# Designing an antibody Fv against a carboxypeptidase regulatory-like domain-containing protein

The target is a carboxypeptidase regulatory-like domain-containing protein from a Lentimicrobiaceae bacterium.

Target sequence: MRKLRTFALSLIMLSFVSCNPIEYDMFGTIEGTVLDYGTNKPLEYVSVQLSPGGKNMTTSYDGKFIFEELDANQYSLTVQKNDYETNMKTVNVIASETSSVTITMKKKNY

Starting Fv, with heavy (HC) and light (LC) chains each numbered sequentially: VH: QVQLKQSDAELVKPGASVKISCKASGYNFTRYYMHWVKQKPEQGLDWIGYIFLSTGITKYNEKFKDKVTLTADKSSSTASMHLNSLTSEDSAVYFCKRQSQDEDYWGQGTTLTVSS VL: DILMTQSHKFMSTSVGDRVSITCKASQDVNNFLAWYQQKPGRSPKVLIYSATNRHTGVPDRFTGSGSGTDFTLTISNVQSEDLTDYFCQQYFSDHLTFGVGTKLELK

All structures and binding effects described here are computed predictions, not measurements.

## 1. What do HC S54P and LC S93T do?

HC S54 in CDR-H2 grazes target Y61, and LC S93 in CDR-L3 grazes target Y45.

Prediction: Binding is greatly reduced, and no reliable pose emerges. Such light contacts do not explain the loss, though proline may distort CDR-H2. The starting design remains the reference.

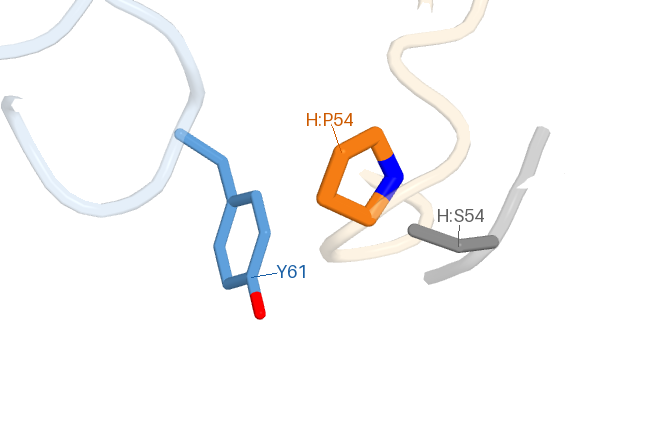
HC S54P beside target Y61, with the old side chain gray, the new one orange and the target blue. Throughout, dashed lines are the polar contacts of just the one model drawn; some don't hold up in repeat predictions, and the text doesn't count them.

## 2. How do HC H35Y and HC Q99M fare?

HC H35 in CDR-H1 hydrogen-bonds to target Y45 and packs against it. HC Q99 in CDR-H3 only brushes that tyrosine.

Prediction: The mutant ranks far worse, with no dependable placement on the target. A larger ring at HC 35 could crowd Y45, but the methionine may also contribute.

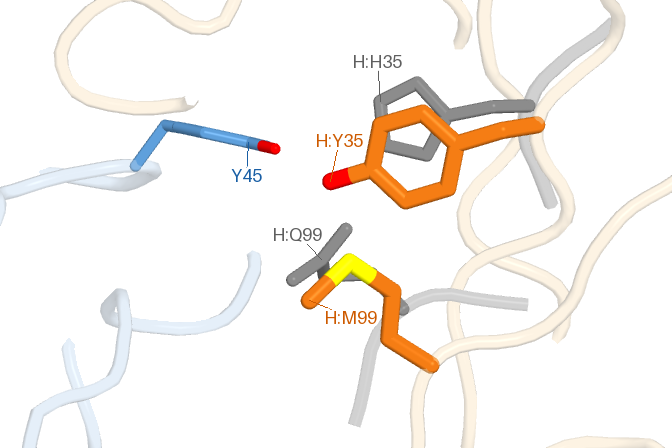
HC H35Y and HC Q99M near target Y45.

## 3. What happens with HC T55I and LC Q27T?

HC T55 rests against target Y61, while LC Q27 in CDR-L1 lightly touches target N82.

Prediction: Affinity is computed to be much lower, and the pose is uncertain. Isoleucine removes a hydroxyl and threonine shortens a polar side chain, but the contacts offer no clear cause.

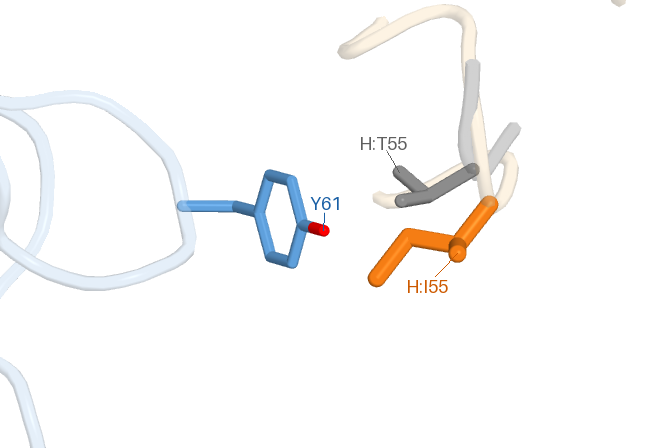
HC T55I next to target Y61.

## 4. What about LC S50E and LC Y91A?

LC S50 in CDR-L2 hydrogen-bonds to target N56 and the target G54 backbone. LC Y91 packs against N56 and hydrogen-bonds to it too.

Prediction: The model finds binding far less likely and gives no trustworthy pose. Changing two partners of N56 at once probably disrupts this polar patch.

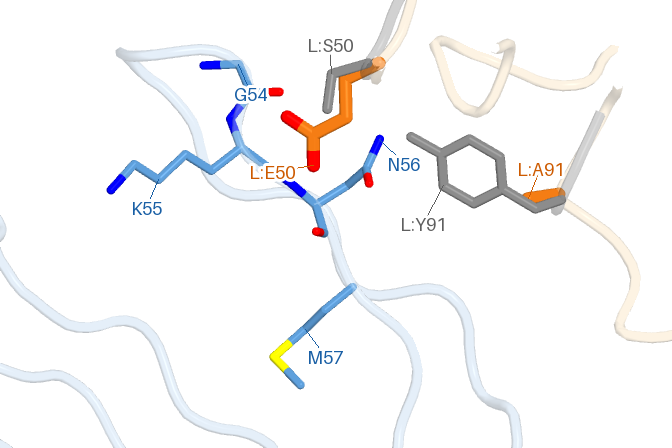
LC S50E and LC Y91A around target G54, K55, N56 and M57.

## 5. How do HC F52Y and LC F92L compare with the reference?

HC F52 lies against target S60 and Y61. LC F92 packs against target S47 and Q80, and its backbone hydrogen-bonds to S47.

Prediction: This mutant is predicted to bind worse. HC Y52 keeps Y61 but loses S60, while LC L92 keeps Q80 and the hydrogen bond but stops packing against S47. Either loss could matter.

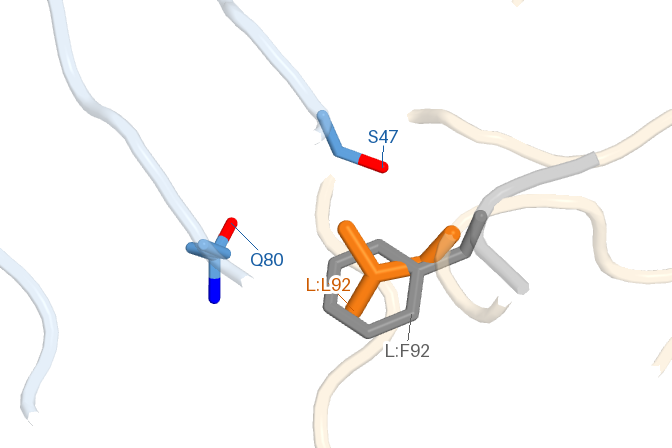
LC F92L with target S47 and Q80.

## 6. What follows from HC Y50N and LC N31D?

HC Y50 packs against target Y45. LC N31 touches target Q49 and hydrogen-bonds to target N56 and the G54 backbone.

Prediction: Modelled binding drops sharply, leaving no credible pose. HC N50 lacks a ring to cover Y45, and aspartate cannot donate hydrogen bonds as asparagine does, so both changes are plausible causes.

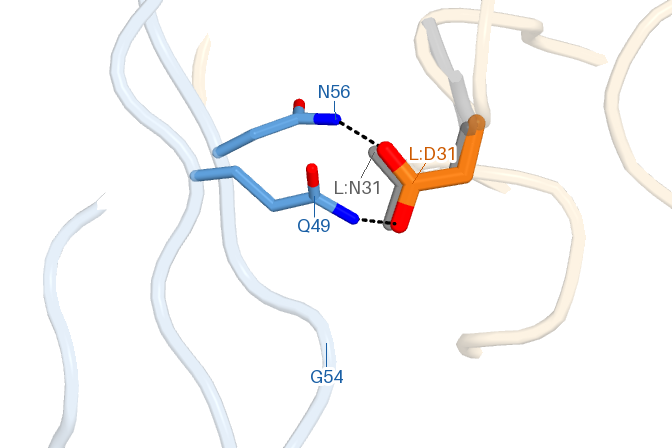
LC N31D near target Q49, G54 and N56.

## 7. What do HC Q101G and LC F92L do together?

HC Q101 in CDR-H3 leans on target M57. LC F92 again starts against target S47 and Q80.

Prediction: Binding is improved, and this mutant becomes the reference. The HC G101 backbone hydrogen-bonds to target T58, and HC D102 gains hydrogen bonds to target N56, including a backbone-to-backbone one. LC L92 behaves as in mutant 5, and LC N31 loses several contacts. Since F92L also appeared in that lower-ranked mutant, glycine is the likelier source of the gain, perhaps by letting CDR-H3 approach the target strand.

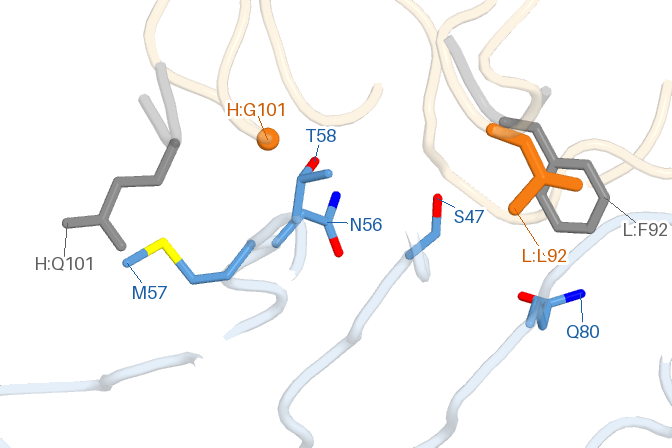
HC Q101G and LC F92L with target S47, N56, M57, T58 and Q80.

## 8. Where do LC S93D and LC D94P lead?

In CDR-L3, LC S93 skims target Y45 and LC D94 packs against it.

Prediction: The pair ranks far below the reference. LC D93 hydrogen-bonds to target N82 and LC P94 still meets Y45, but CDR-H3 loses backbone bonds to target N56 and T58. A stiffer CDR-L3 may shift how the whole Fv sits.

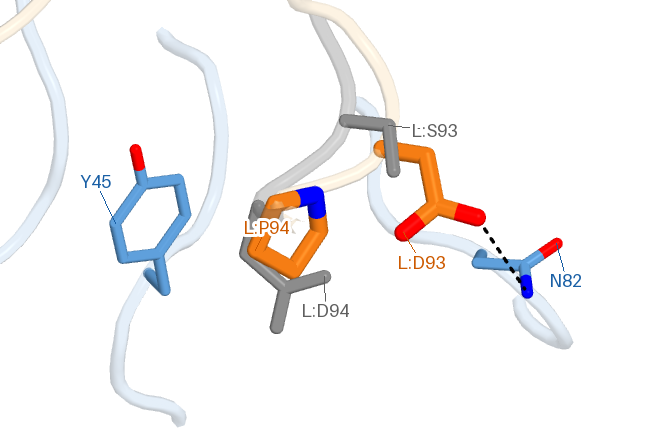
LC S93D and LC D94P beside target Y45 and N82.

## 9. What is the effect of LC N30Y and LC F32L?

In CDR-L1, LC N30 hydrogen-bonds to target Q49, and LC F32 covers target S47, Q49 and N56.

Prediction: Expected affinity is higher, and both changes enter the reference. LC Y30 packs against target Q80, while LC L32 keeps only S47. Some hydrogen bonds to target G54 and N56 disappear, but HC Y50 bonds to target E44, LC Q27 bonds to target N82, and LC L92 reaches target K81. Moving bulk from position 32 to 30 may let the light chain settle toward Q80–N82.

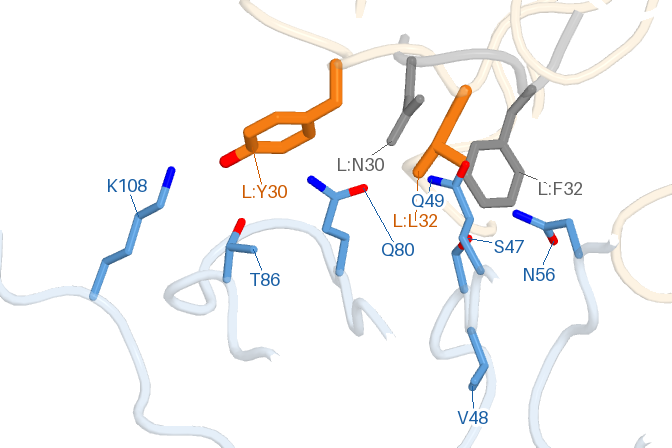
LC N30Y and LC F32L with target S47, Q49, N56 and Q80.

## 10. How does the model treat HC S100N and LC S93D?

HC S100 sits loosely by target N56, M57 and T58. LC S93 makes glancing contact with target Y45 and N82.

Prediction: The mutant ranks better and takes over as the reference. HC N100 hydrogen-bonds to the T58 backbone, whereas LC D93 stays peripheral. Asparagine's longer reach probably helps, though neither change is tested alone.

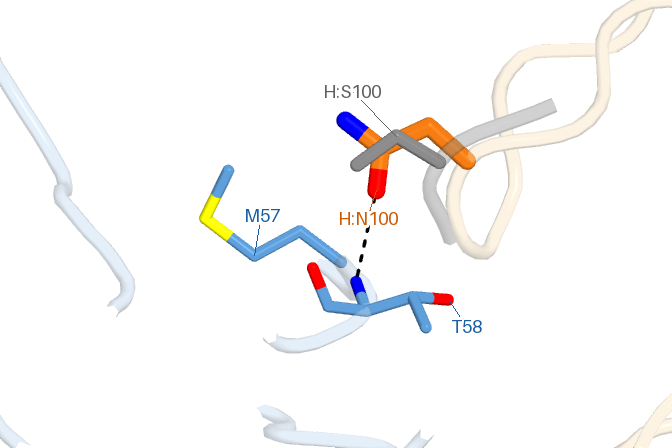
HC S100N beside target M57 and T58.

## 11. What comes of HC Y33T and HC I57M?

HC Y33 in CDR-H1 packs against target Y45, and HC I57 in CDR-H2 against target Y61.

Prediction: Computed binding is much weaker, without a convincing pose. Threonine is probably too short to replace the ring against Y45, although the flexible methionine could share responsibility.

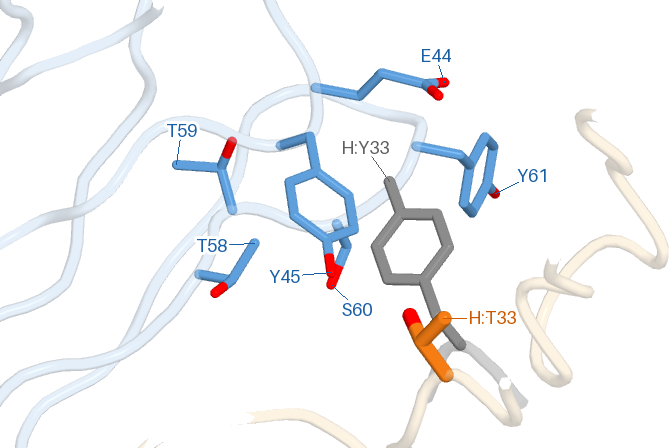
HC Y33T among target E44, Y45, T59, S60 and Y61.

## 12. What do HC I57S and HC D102E bring?

HC I57 contacts target Y61. HC D102 packs against target N56 and pairs with it backbone to backbone.

Prediction: Binding is less likely, by the model. HC S57 has no lasting target contact. HC E102 still hydrogen-bonds to N56, but HC N100 and G101 lose their bonds to target T58. New contacts with target Y45, M57 and K108 apparently fail to compensate, and the longer acid may displace CDR-H3.

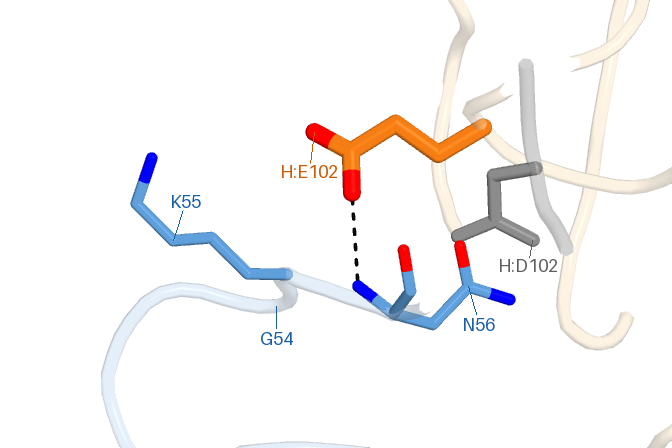
HC D102E near target G54, K55 and N56.

## 13. How do HC I57P and LC Y91R rank?

HC I57 still rests on target Y61, while LC Y91 no longer contacts the target consistently.

Prediction: They rank better, and both are carried into the reference. HC P57 keeps the Y61 contact, and LC R91 finds no stable target partner. The contacts do not explain the gain, though proline may steady CDR-H2 while offering a nonpolar surface.

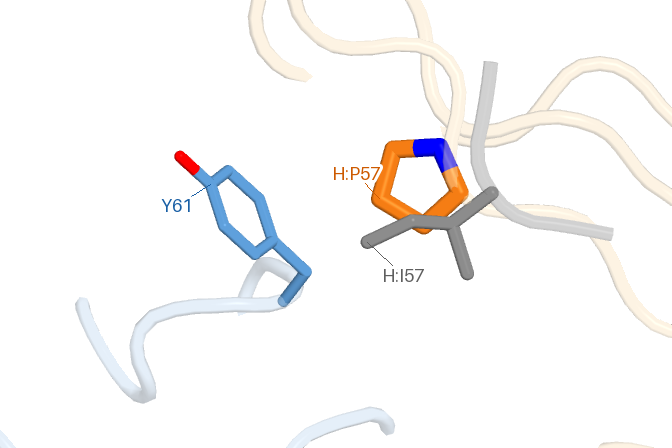
HC I57P against target Y61.

## 14. What happens with HC N100L and LC L92P?

HC N100 packs against target M57 and hydrogen-bonds to the target T58 backbone. LC L92 lies along target Q80, K81 and N82.

Prediction: Predicted affinity is far lower. HC L100 retains M57 but its side chain cannot hydrogen-bond. LC P92 packs only against N82, with a new backbone bond there, and LC Y30 gains bonds to the target K81 and Y84 backbones. The lost T58 bond and narrower packing may outweigh these additions.

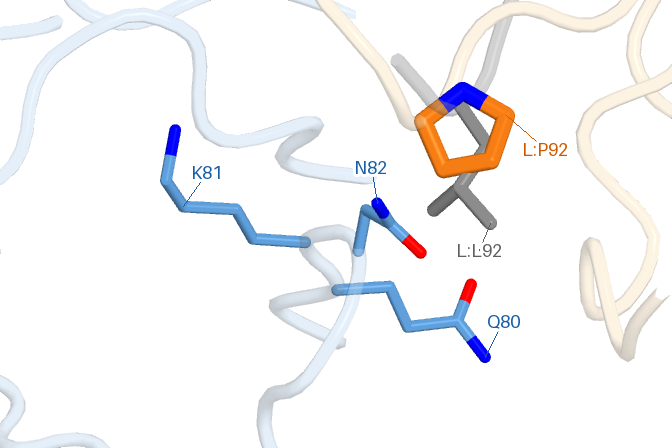
LC L92P with target Q80, K81 and N82.

## 15. What about HC Y33R and HC F52L?

HC Y33 packs against target Y45 and S60 and hydrogen-bonds to the backbones of target Y45, T59 and Y61. HC F52 covers S60 and Y61.

Prediction: The mutant is predicted to bind much worse. HC R33 forms a salt bridge with target E44 and keeps the T59 bond, while HC L52 holds only Y61. HC H35 loses Y45, and HC G101 loses target T58. The charge pair seems a poor substitute for two fitted rings.

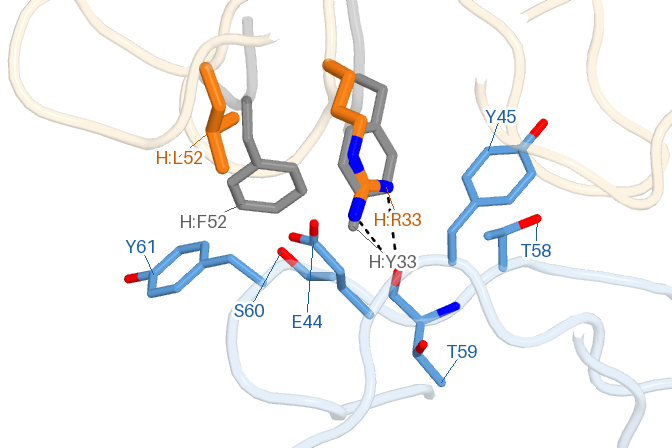
HC Y33R and HC F52L with target E44, Y45, T59, S60 and Y61.

## What does this target want from a binder?

Mutant 13 is the best design, ranking far above the start with a confidently predicted interface. It carries HC I57P, S100N and Q101G, plus LC N30Y, F32L, Y91R, F92L and S93D.

Final sequence: VH: QVQLKQSDAELVKPGASVKISCKASGYNFTRYYMHWVKQKPEQGLDWIGYIFLSTGPTKYNEKFKDKVTLTADKSSSTASMHLNSLTSEDSAVYFCKRQNGDEDYWGQGTTLTVSS VL: DILMTQSHKFMSTSVGDRVSITCKASQDVYNLLAWYQQKPGRSPKVLIYSATNRHTGVPDRFTGSGSGTDFTLTISNVQSEDLTDYFCQQRLDDHLTFGVGTKLELK

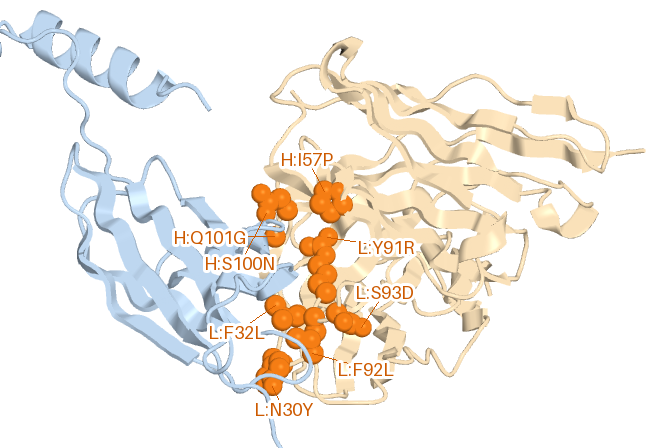
The final complex, with the target pale blue, the binder pale orange and changed side chains as orange spheres.

Around target E44, Y45, S60 and Y61, the predictions favor rings that pack or hydrogen-bond: HC Y33, H35, Y50 and F52, with a compact, nonpolar HC P57. Along target N56–T58, they favor close backbone hydrogen bonding, through asparagine at HC 100, glycine at 101 and aspartate at 102. On the light chain, they favor an aromatic Y30 against target Q80, and leucines at 32 and 92 against target S47 and Q80–N82.

Changes came in pairs, so individual preferences remain inferences. The predictions argue against replacing those heavy-chain rings, putting proline at HC 54, LC 92 or LC 94, and trading the hydrogen bonds to target T58 for new contacts elsewhere.